Nanobody substitutions against an Elysia marginata kinase

The surface covered by the binder consisted mostly of loops, with a few helical residues, on a non-specific serine/threonine protein kinase from Elysia marginata. The sequence used may represent a single domain of that protein.

Target sequence: MCDAYFAYSMPWYPGGDLTTVLRGDHPMDTATILVCMIEVAFAVEYLHERCLVHLDIKLENVFLDGAGHAHLGDLGLLQHVTTESRTLLARDLGGTYDYLGPERFQAGPLDRVDPFKCDVYALGVMCWVLVSKDETGVNVDYQGRMRAATGLRMSLRSALDQMLAPNPAQRPTASKVVELFLIASVV

Starting nanobody (VHH): QVQLVESGGGLVQAGGSLRLSCAASGFTSGWSQMWWYRQAPGKEREWVAAINNINGKTWYADSVKGRFTISRDNAKNTVYLQMNSLKPEDTAVYYCNVLLYRPGERGEDYWGQGTQVTVSA

A model of the two together, with the target as the first chain:
Amino acid sequence: MCDAYFAYSMPWYPGGDLTTVLRGDHPMDTATILVCMIEVAFAVEYLHERCLVHLDIKLENVFLDGAGHAHLGDLGLLQHVTTESRTLLARDLGGTYDYLGPERFQAGPLDRVDPFKCDVYALGVMCWVLVSKDETGVNVDYQGRMRAATGLRMSLRSALDQMLAPNPAQRPTASKVVELFLIASVV
Amino acid sequence: QVQLVESGGGLVQAGGSLRLSCAASGFTSGWSQMWWYRQAPGKEREWVAAINNINGKTWYADSVKGRFTISRDNAKNTVYLQMNSLKPEDTAVYYCNVLLYRPGERGEDYWGQGTQVTVSA
């Protein structure tokens, strides 16, 4: 089983955050990108198995160590979700606007939302941006952009299609995401 | 930089009406929900009504449903709270709040200074 990596404090990370991939100064190859995606998915799975949700997964919150391993950071914002409800009130959710699933724009402050599926969507956006170099934006149909893209591996396309589903109930669990990304890594 | 200014409060007899305004300035883009809260003397601040700036959806606390109506004028960047059938229990300082999401940023809360509503028996 791959190790889950977390940035618990802000120590020196010589690789910086994943936005360095987008800048292109030292581009990562596809295989390295996939390993980083898997490492972040493991971190998300680890949190979700413990009824914790991150709620601000994005490129800027993933840091590269000297060996090139990806660490999910900004853990001070974690929220615990009860095993019975597995939902939070929309007003208690946070996150970065560009990474919010479409259900977030339709929910009133007292509507209950599945925060685990919010994390899966945000992870899907992050991974889509990493592989496509697309730009994030307000209320973007990332699934539509991904489906229209050319040159994307079929196995990765299948994984992202599920993660970016507008209906949160149709998004995979973090555990399933790990499985899908491992399949994509062996094509 | 972001400023919220409430107005329209005052003294009114039970059964009367007031219209509160919250004028917002200092932001040019993003997605927001604008909210009315109230705080009675010696009590915790409580949520009253909300409106989404993009889709226009509205939400109300049970204690005010059917009596209060939230609306907005996007051109004036102003949110209104029409309060009808007022009760002494509605006496409070009413605050406007905005939760603002800018592209690439986390949501941020901004609060106005409040406007007093007093409902006499």

All structures and binding outcomes were computed predictions, not measurements. Residues were numbered sequentially along each chain, without an antibody numbering scheme. Each mutant was made from the running best, initially the starting nanobody, which the model could not place reliably on the target.

Per the model, changing arginine 106 to histidine in CDR3, the binder's third complementarity-determining loop, probably lowered affinity. Neither design had a dependable binding geometry, so contacts could not explain the decline. The substitution was dropped.

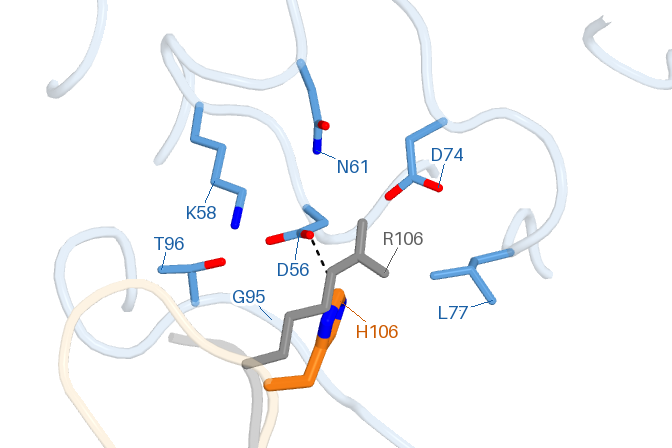
Arginine 106 (gray) to histidine (orange), with target residues in blue, including Asp56, Lys58 and Asp74. Throughout, dashed lines are the polar contacts of just the one model drawn; only those that persist from model to model count as bonds in the text.

With tyrosine 101 changed to leucine in CDR3, binding was expected to decrease relative to the running best. Leucine removed an aromatic ring and a hydroxyl, but the placement remained too uncertain to assign either a partner. Tyrosine stayed.

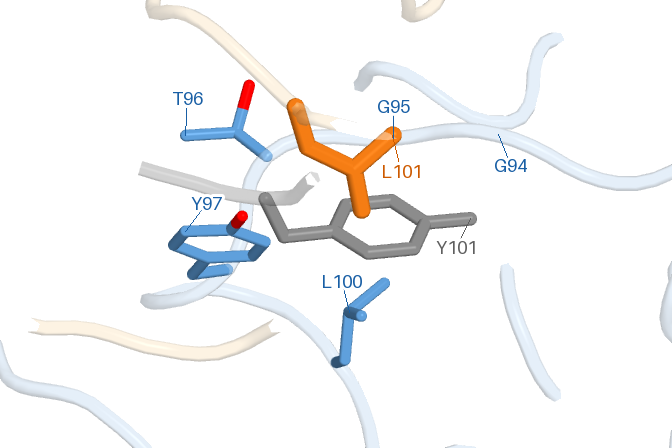
Tyrosine 101 to leucine near target Gly95, Tyr97 and Leu100, with the old binder laid onto the new pose.

When the binder instead acquired tyrosine 101 to valine, the complex was predicted to be less stable. Again no reliable placement emerged. The two aliphatic replacements together suggested a preference for tyrosine's ring or hydroxyl, and the starting design remained the running best.

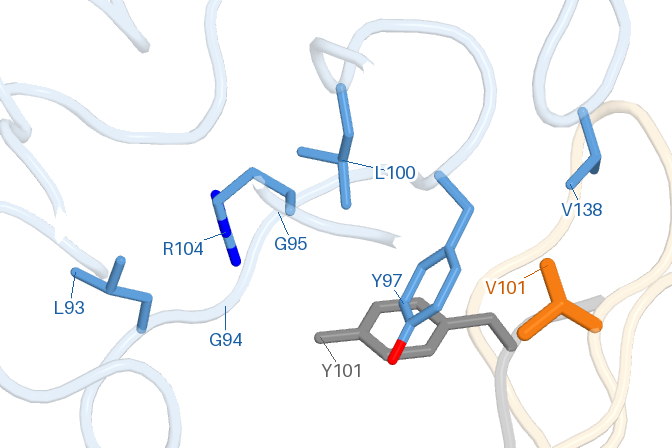
Tyrosine 101 to valine near target Tyr97, Leu100, Arg104 and Val138.

In the model, alanine 50 to methionine in CDR2 probably raised affinity greatly. The binder now adopted a credible position, with its Met50 against target Gly108 and Pro109. The longer, flexible side chain plausibly reached a nonpolar loop surface that alanine could not. This mutant became the running best.

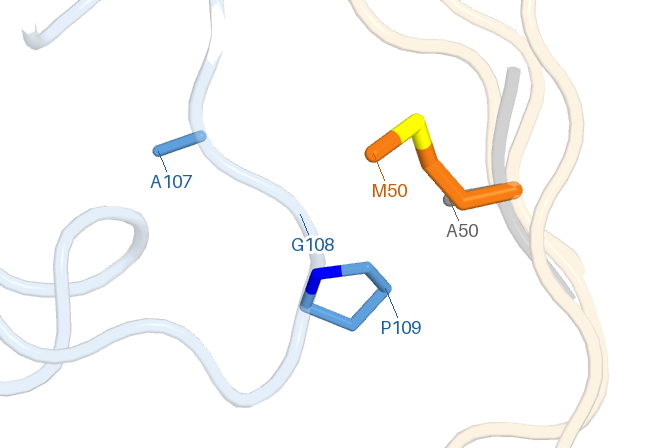
Alanine 50 to methionine beside target Ala107, Gly108 and Pro109.

With glycine 104 changed to histidine in CDR3, binding was expected to stay about level. The backbone kept its hydrogen bond to target Asp98, and histidine added hydrogen bonding and packing with the same residue. Meanwhile binder Met50 lost contact with target Gly108, perhaps offsetting the gain. Glycine was retained.

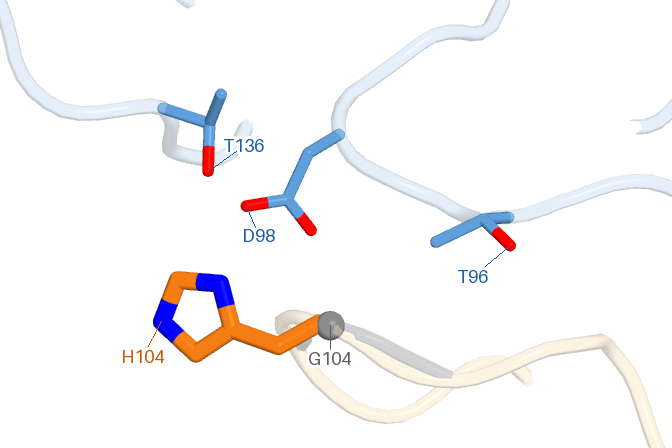
Glycine 104 to histidine near target Thr96, Asp98 and Thr136.

Once the binder acquired glutamine 33 to glutamate in CDR1, the complex was predicted to be more stable. Glutamine had only grazed target Ala107, whereas glutamate formed a salt bridge with target Arg104. Since the two side chains are similar in size, the negative charge was the likely advantage. Binder Ile54 and Tyr101 also gained contact with target Phe105, although binder Trp31 left target Tyr97 and Phe105, and binder Tyr101 left target Leu100. Glutamate was carried forward.

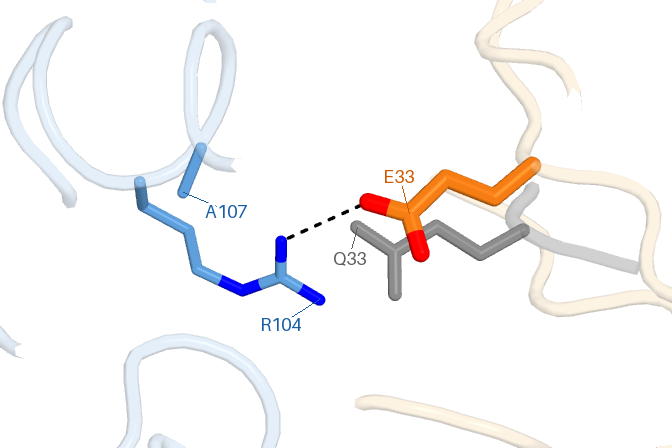
Glutamine 33 to glutamate near target Arg104 and Ala107.

According to the model, glutamate 108 to glutamine in CDR3 probably left affinity about unchanged. Glutamate had brushed target Tyr97, and glutamine found no lasting partner, suggesting that this charge mattered little. A backbone hydrogen bond appeared between binder Gly107 and target Gly95 without evident benefit. The substitution was not kept.

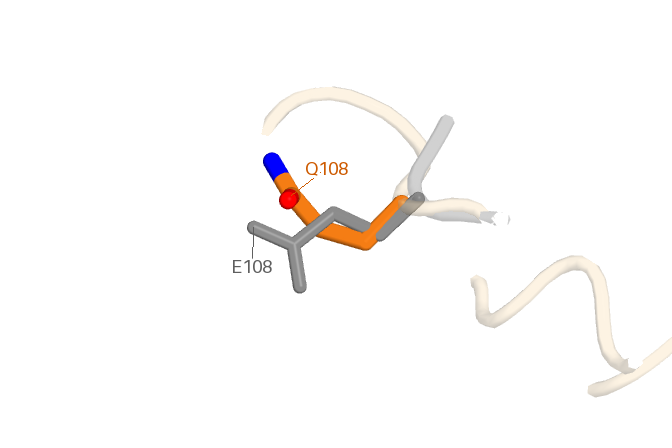
Glutamate 108 to glutamine, with no target residue close enough to be drawn.

For serine 32 to leucine in CDR1 together with glycine 107 to tyrosine in CDR3, binding was expected to increase. Serine had lacked a steady partner, while leucine rested against target Tyr97 and Val138. Glycine had skimmed target Gly94, Gly95 and Tyr97; tyrosine lay against them, hydrogen bonding to the Gly94 backbone and pairing its own backbone with that of Gly95. Binder Ile54 also reached target Val138 and Asn139, and binder Tyr101 traded contact with target Phe105 for a hydrogen bond to Asp98. The larger side chains probably filled space around target Tyr97, though neither could be credited alone. Both were kept.

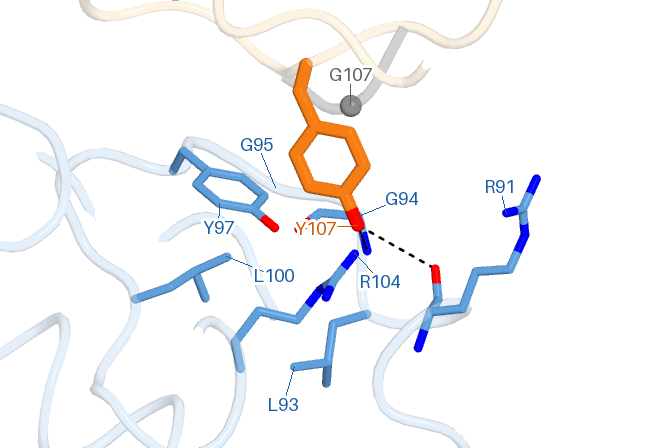
Glycine 107 to tyrosine among target residues including Gly94, Gly95 and Tyr97.

With glutamate 33 to histidine and tryptophan 35 to glutamate, both in CDR1, the complex was predicted to be less stable. Histidine hydrogen bonded to target Tyr97 in place of the salt bridge to Arg104. Tryptophan had covered target Arg91 and Pro109, but the new glutamate scarcely reached the proline. Binder Lys57 and Trp59 picked up target Gln106, while binder Trp59 lost target Pro109 and binder Arg106 lost target Gly95. Lost charge pairing, lost aromatic surface or both could have been responsible. The pair was discarded.

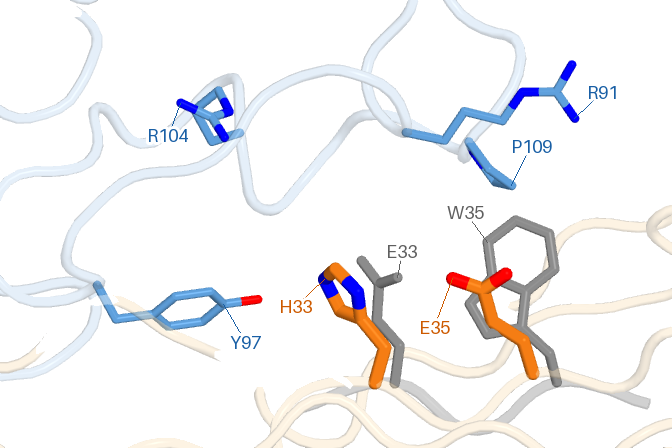
Glutamate 33 to histidine and tryptophan 35 to glutamate near target Arg91, Tyr97, Arg104 and Pro109.

Per the model, isoleucine 54 to leucine in CDR2 probably made little difference to affinity. Leucine preserved contact with target Phe105 and Val138 but not Asn139, suggesting that this hydrophobic patch accepted either branching pattern. Isoleucine stayed.

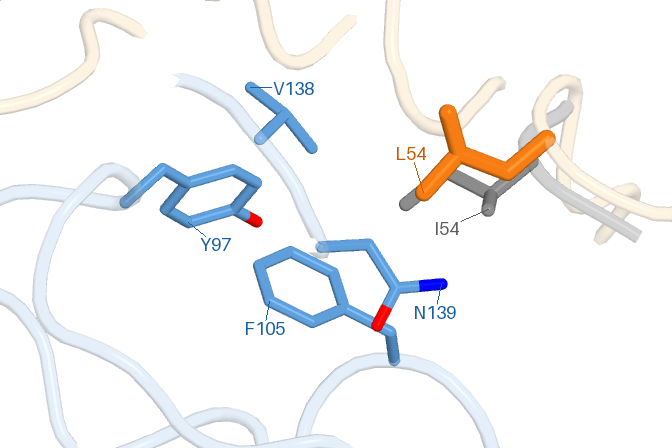
Isoleucine 54 to leucine near target Phe105, Val138 and Asn139.

When tryptophan 59 to leucine in CDR2 was combined with arginine 106 to serine in CDR3, binding was expected to decrease sharply. Tryptophan had lain across target Ala107, Gly108 and Pro109. Arginine had formed salt bridges with target Asp56 and Asp74 while resting against Leu77 and Gly95. The mutant could no longer be placed reliably. Leucine offers less flat surface and serine lacks both reach and charge, so either loss may have mattered. Neither substitution was kept.

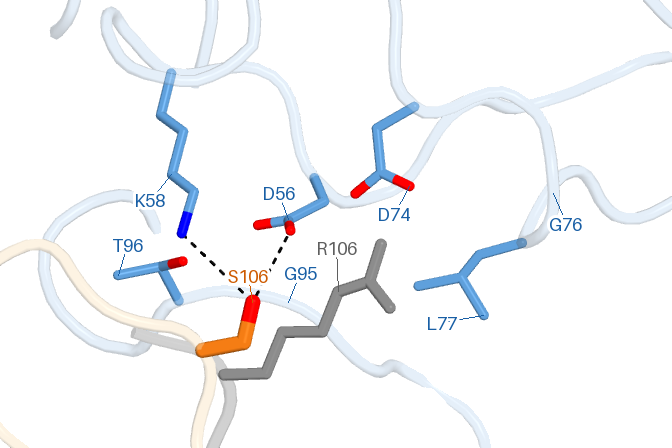
Arginine 106 to serine near target Asp56, Asp74, Leu77 and Gly95.

Given leucine 99 to glutamate and tyrosine 101 to serine in CDR3, the complex was predicted to be much less stable. Leucine had only grazed target Arg104, whereas glutamate formed a salt bridge with it and a hydrogen bond to target Tyr97. Serine still touched Tyr97 but lacked tyrosine's packing against target Asp98 and Val138 and its hydrogen bond to Asp98. Binder Ile54 also lost target Asn139, and binder Tyr107 lost its hydrogen bond to target Gly94. A cost from removing tyrosine fitted the earlier mutants at position 101, but glutamate could also have contributed. Both were dropped.

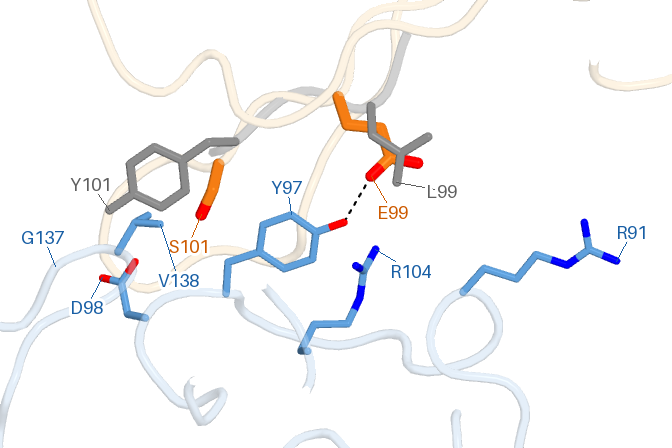
Leucine 99 to glutamate and tyrosine 101 to serine near target Tyr97, Asp98, Arg104 and Val138.

In the model, leucine 99 to tryptophan probably lowered affinity. The faint contact with target Arg104 disappeared with no lasting replacement, and binder Ile54 again lost target Asn139. The bulky ring may have disturbed its neighbours, but the contacts explained little. Leucine was retained.

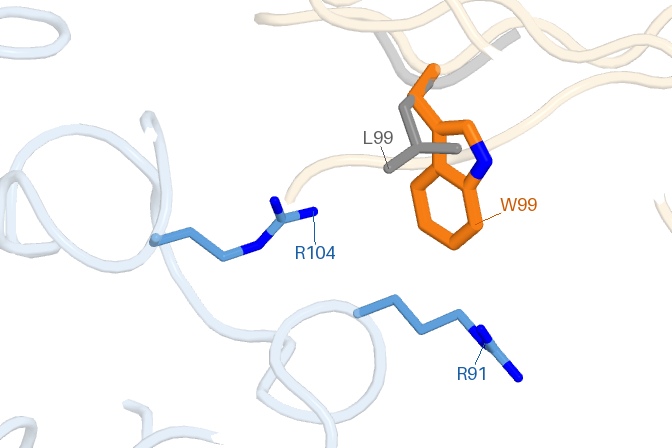
Leucine 99 to tryptophan near target Arg91 and Arg104.

With glutamate 33 changed to isoleucine in CDR1, binding was expected to fall far below the running best. A nonpolar side chain could not maintain the salt bridge to target Arg104, and the binder's placement became uncertain. This single substitution pointed to the importance of glutamate, which stayed.

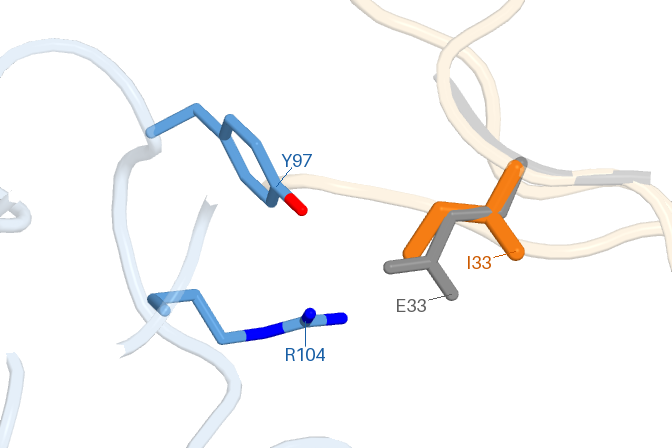
Glutamate 33 to isoleucine near target Tyr97 and Arg104, with the mutant laid onto the earlier design's pose.

After methionine 50 to isoleucine in CDR2 and tyrosine 107 to phenylalanine in CDR3, the complex was predicted to be far less stable. The shorter isoleucine kept target Pro109 but lost Gly108. Phenylalanine, lacking the hydroxyl, still lay against target Gly94 and Tyr97 but lost the hydrogen bond to Gly94 and the packing and backbone pairing with Gly95. Binder Leu32 left target Val138, while binder Lys57 gained a hydrogen bond to target Gln106. Reduced reach and lost hydrogen bonding were both plausible causes, and the pair was rejected.

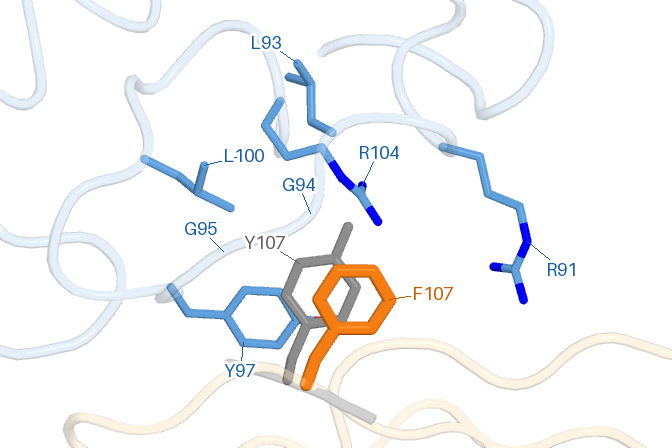
Tyrosine 107 to phenylalanine near target Gly94, Gly95 and Tyr97.

According to the model, glutamate 33 to alanine probably lowered affinity greatly. Alanine offered nothing to pair with target Arg104, and no dependable placement remained. Since small and bulky nonpolar replacements fared alike, loss of the polar, charged group was a likelier cause than crowding. Glutamate was retained.

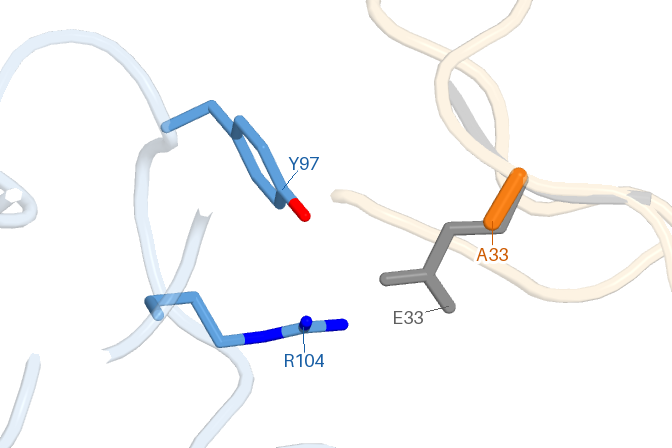
Glutamate 33 to alanine near target Tyr97 and Arg104, with the mutant laid onto the earlier design's pose.

For glutamate 105 to arginine with tyrosine 107 to valine, both in CDR3, binding was expected to decrease. Glutamate had lightly touched target Lys58, Gly95, Thr96 and Tyr97, while arginine brushed only Lys58 and Thr96. Valine kept the backbone bond to target Gly95 and contact with Tyr97, but lost the packing against Gly94 and Gly95 and the hydrogen bond to Gly94. Binder Ile54 also lost target Asn139. Poorer coverage of the glycines or a positive charge near target Lys58 might have explained the decline. Neither substitution was kept.

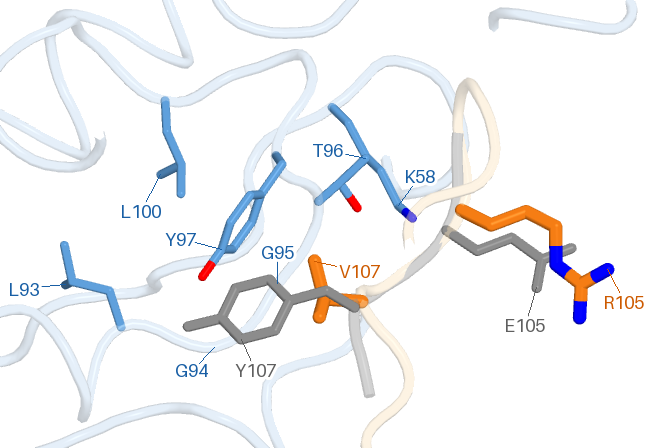
Glutamate 105 to arginine and tyrosine 107 to valine near target Lys58, Gly94, Gly95 and Tyr97.

The overall best design carried serine 32 to leucine, glutamine 33 to glutamate, alanine 50 to methionine and glycine 107 to tyrosine. It was predicted to bind far better than the start, with moderate confidence in the modelled interface.

Final sequence: QVQLVESGGGLVQAGGSLRLSCAASGFTSGWLEMWWYRQAPGKEREWVAMINNINGKTWYADSVKGRFTISRDNAKNTVYLQMNSLKPEDTAVYYCNVLLYRPGERYEDYWGQGTQVTVSA

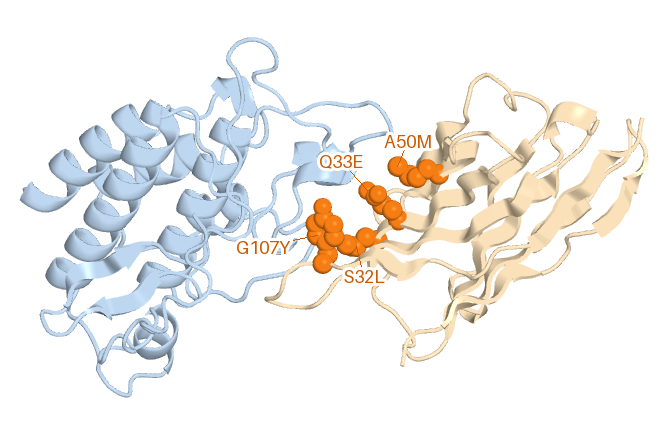
The whole final complex, with the target pale blue, the binder pale orange and side chains differing from the start as orange spheres.

The predictions favored complementary charges, with binder Glu33 facing target Arg104 and binder Arg106 facing target Asp56 and Asp74. Around target Tyr97 they favored tyrosines able both to pack and to hydrogen bond: binder Tyr101 to target Asp98, and binder Tyr107 to the target Gly94 backbone. Binder Gly104 bonded to target Lys58 and Asp98 through its backbone alone, and binder Asn52, never varied, bonded to the target Phe105 backbone.

They also favored long or aromatic nonpolar side chains over the target loop around Pro109, supplied by binder Met50, Trp35, Trp59 and the framework residue Trp47. Branched hydrophobic residues at binder positions 32 and 54 suited the patch around target Val138. The evidence for binder positions 32, 35, 59 and 107 came only from paired substitutions and was less certain. In the binder, the predictions argued against nonpolar residues at 33, tryptophan at 99, smaller replacements for the interface aromatics, and assuming that a new salt bridge or hydrogen bond would repay lost packing.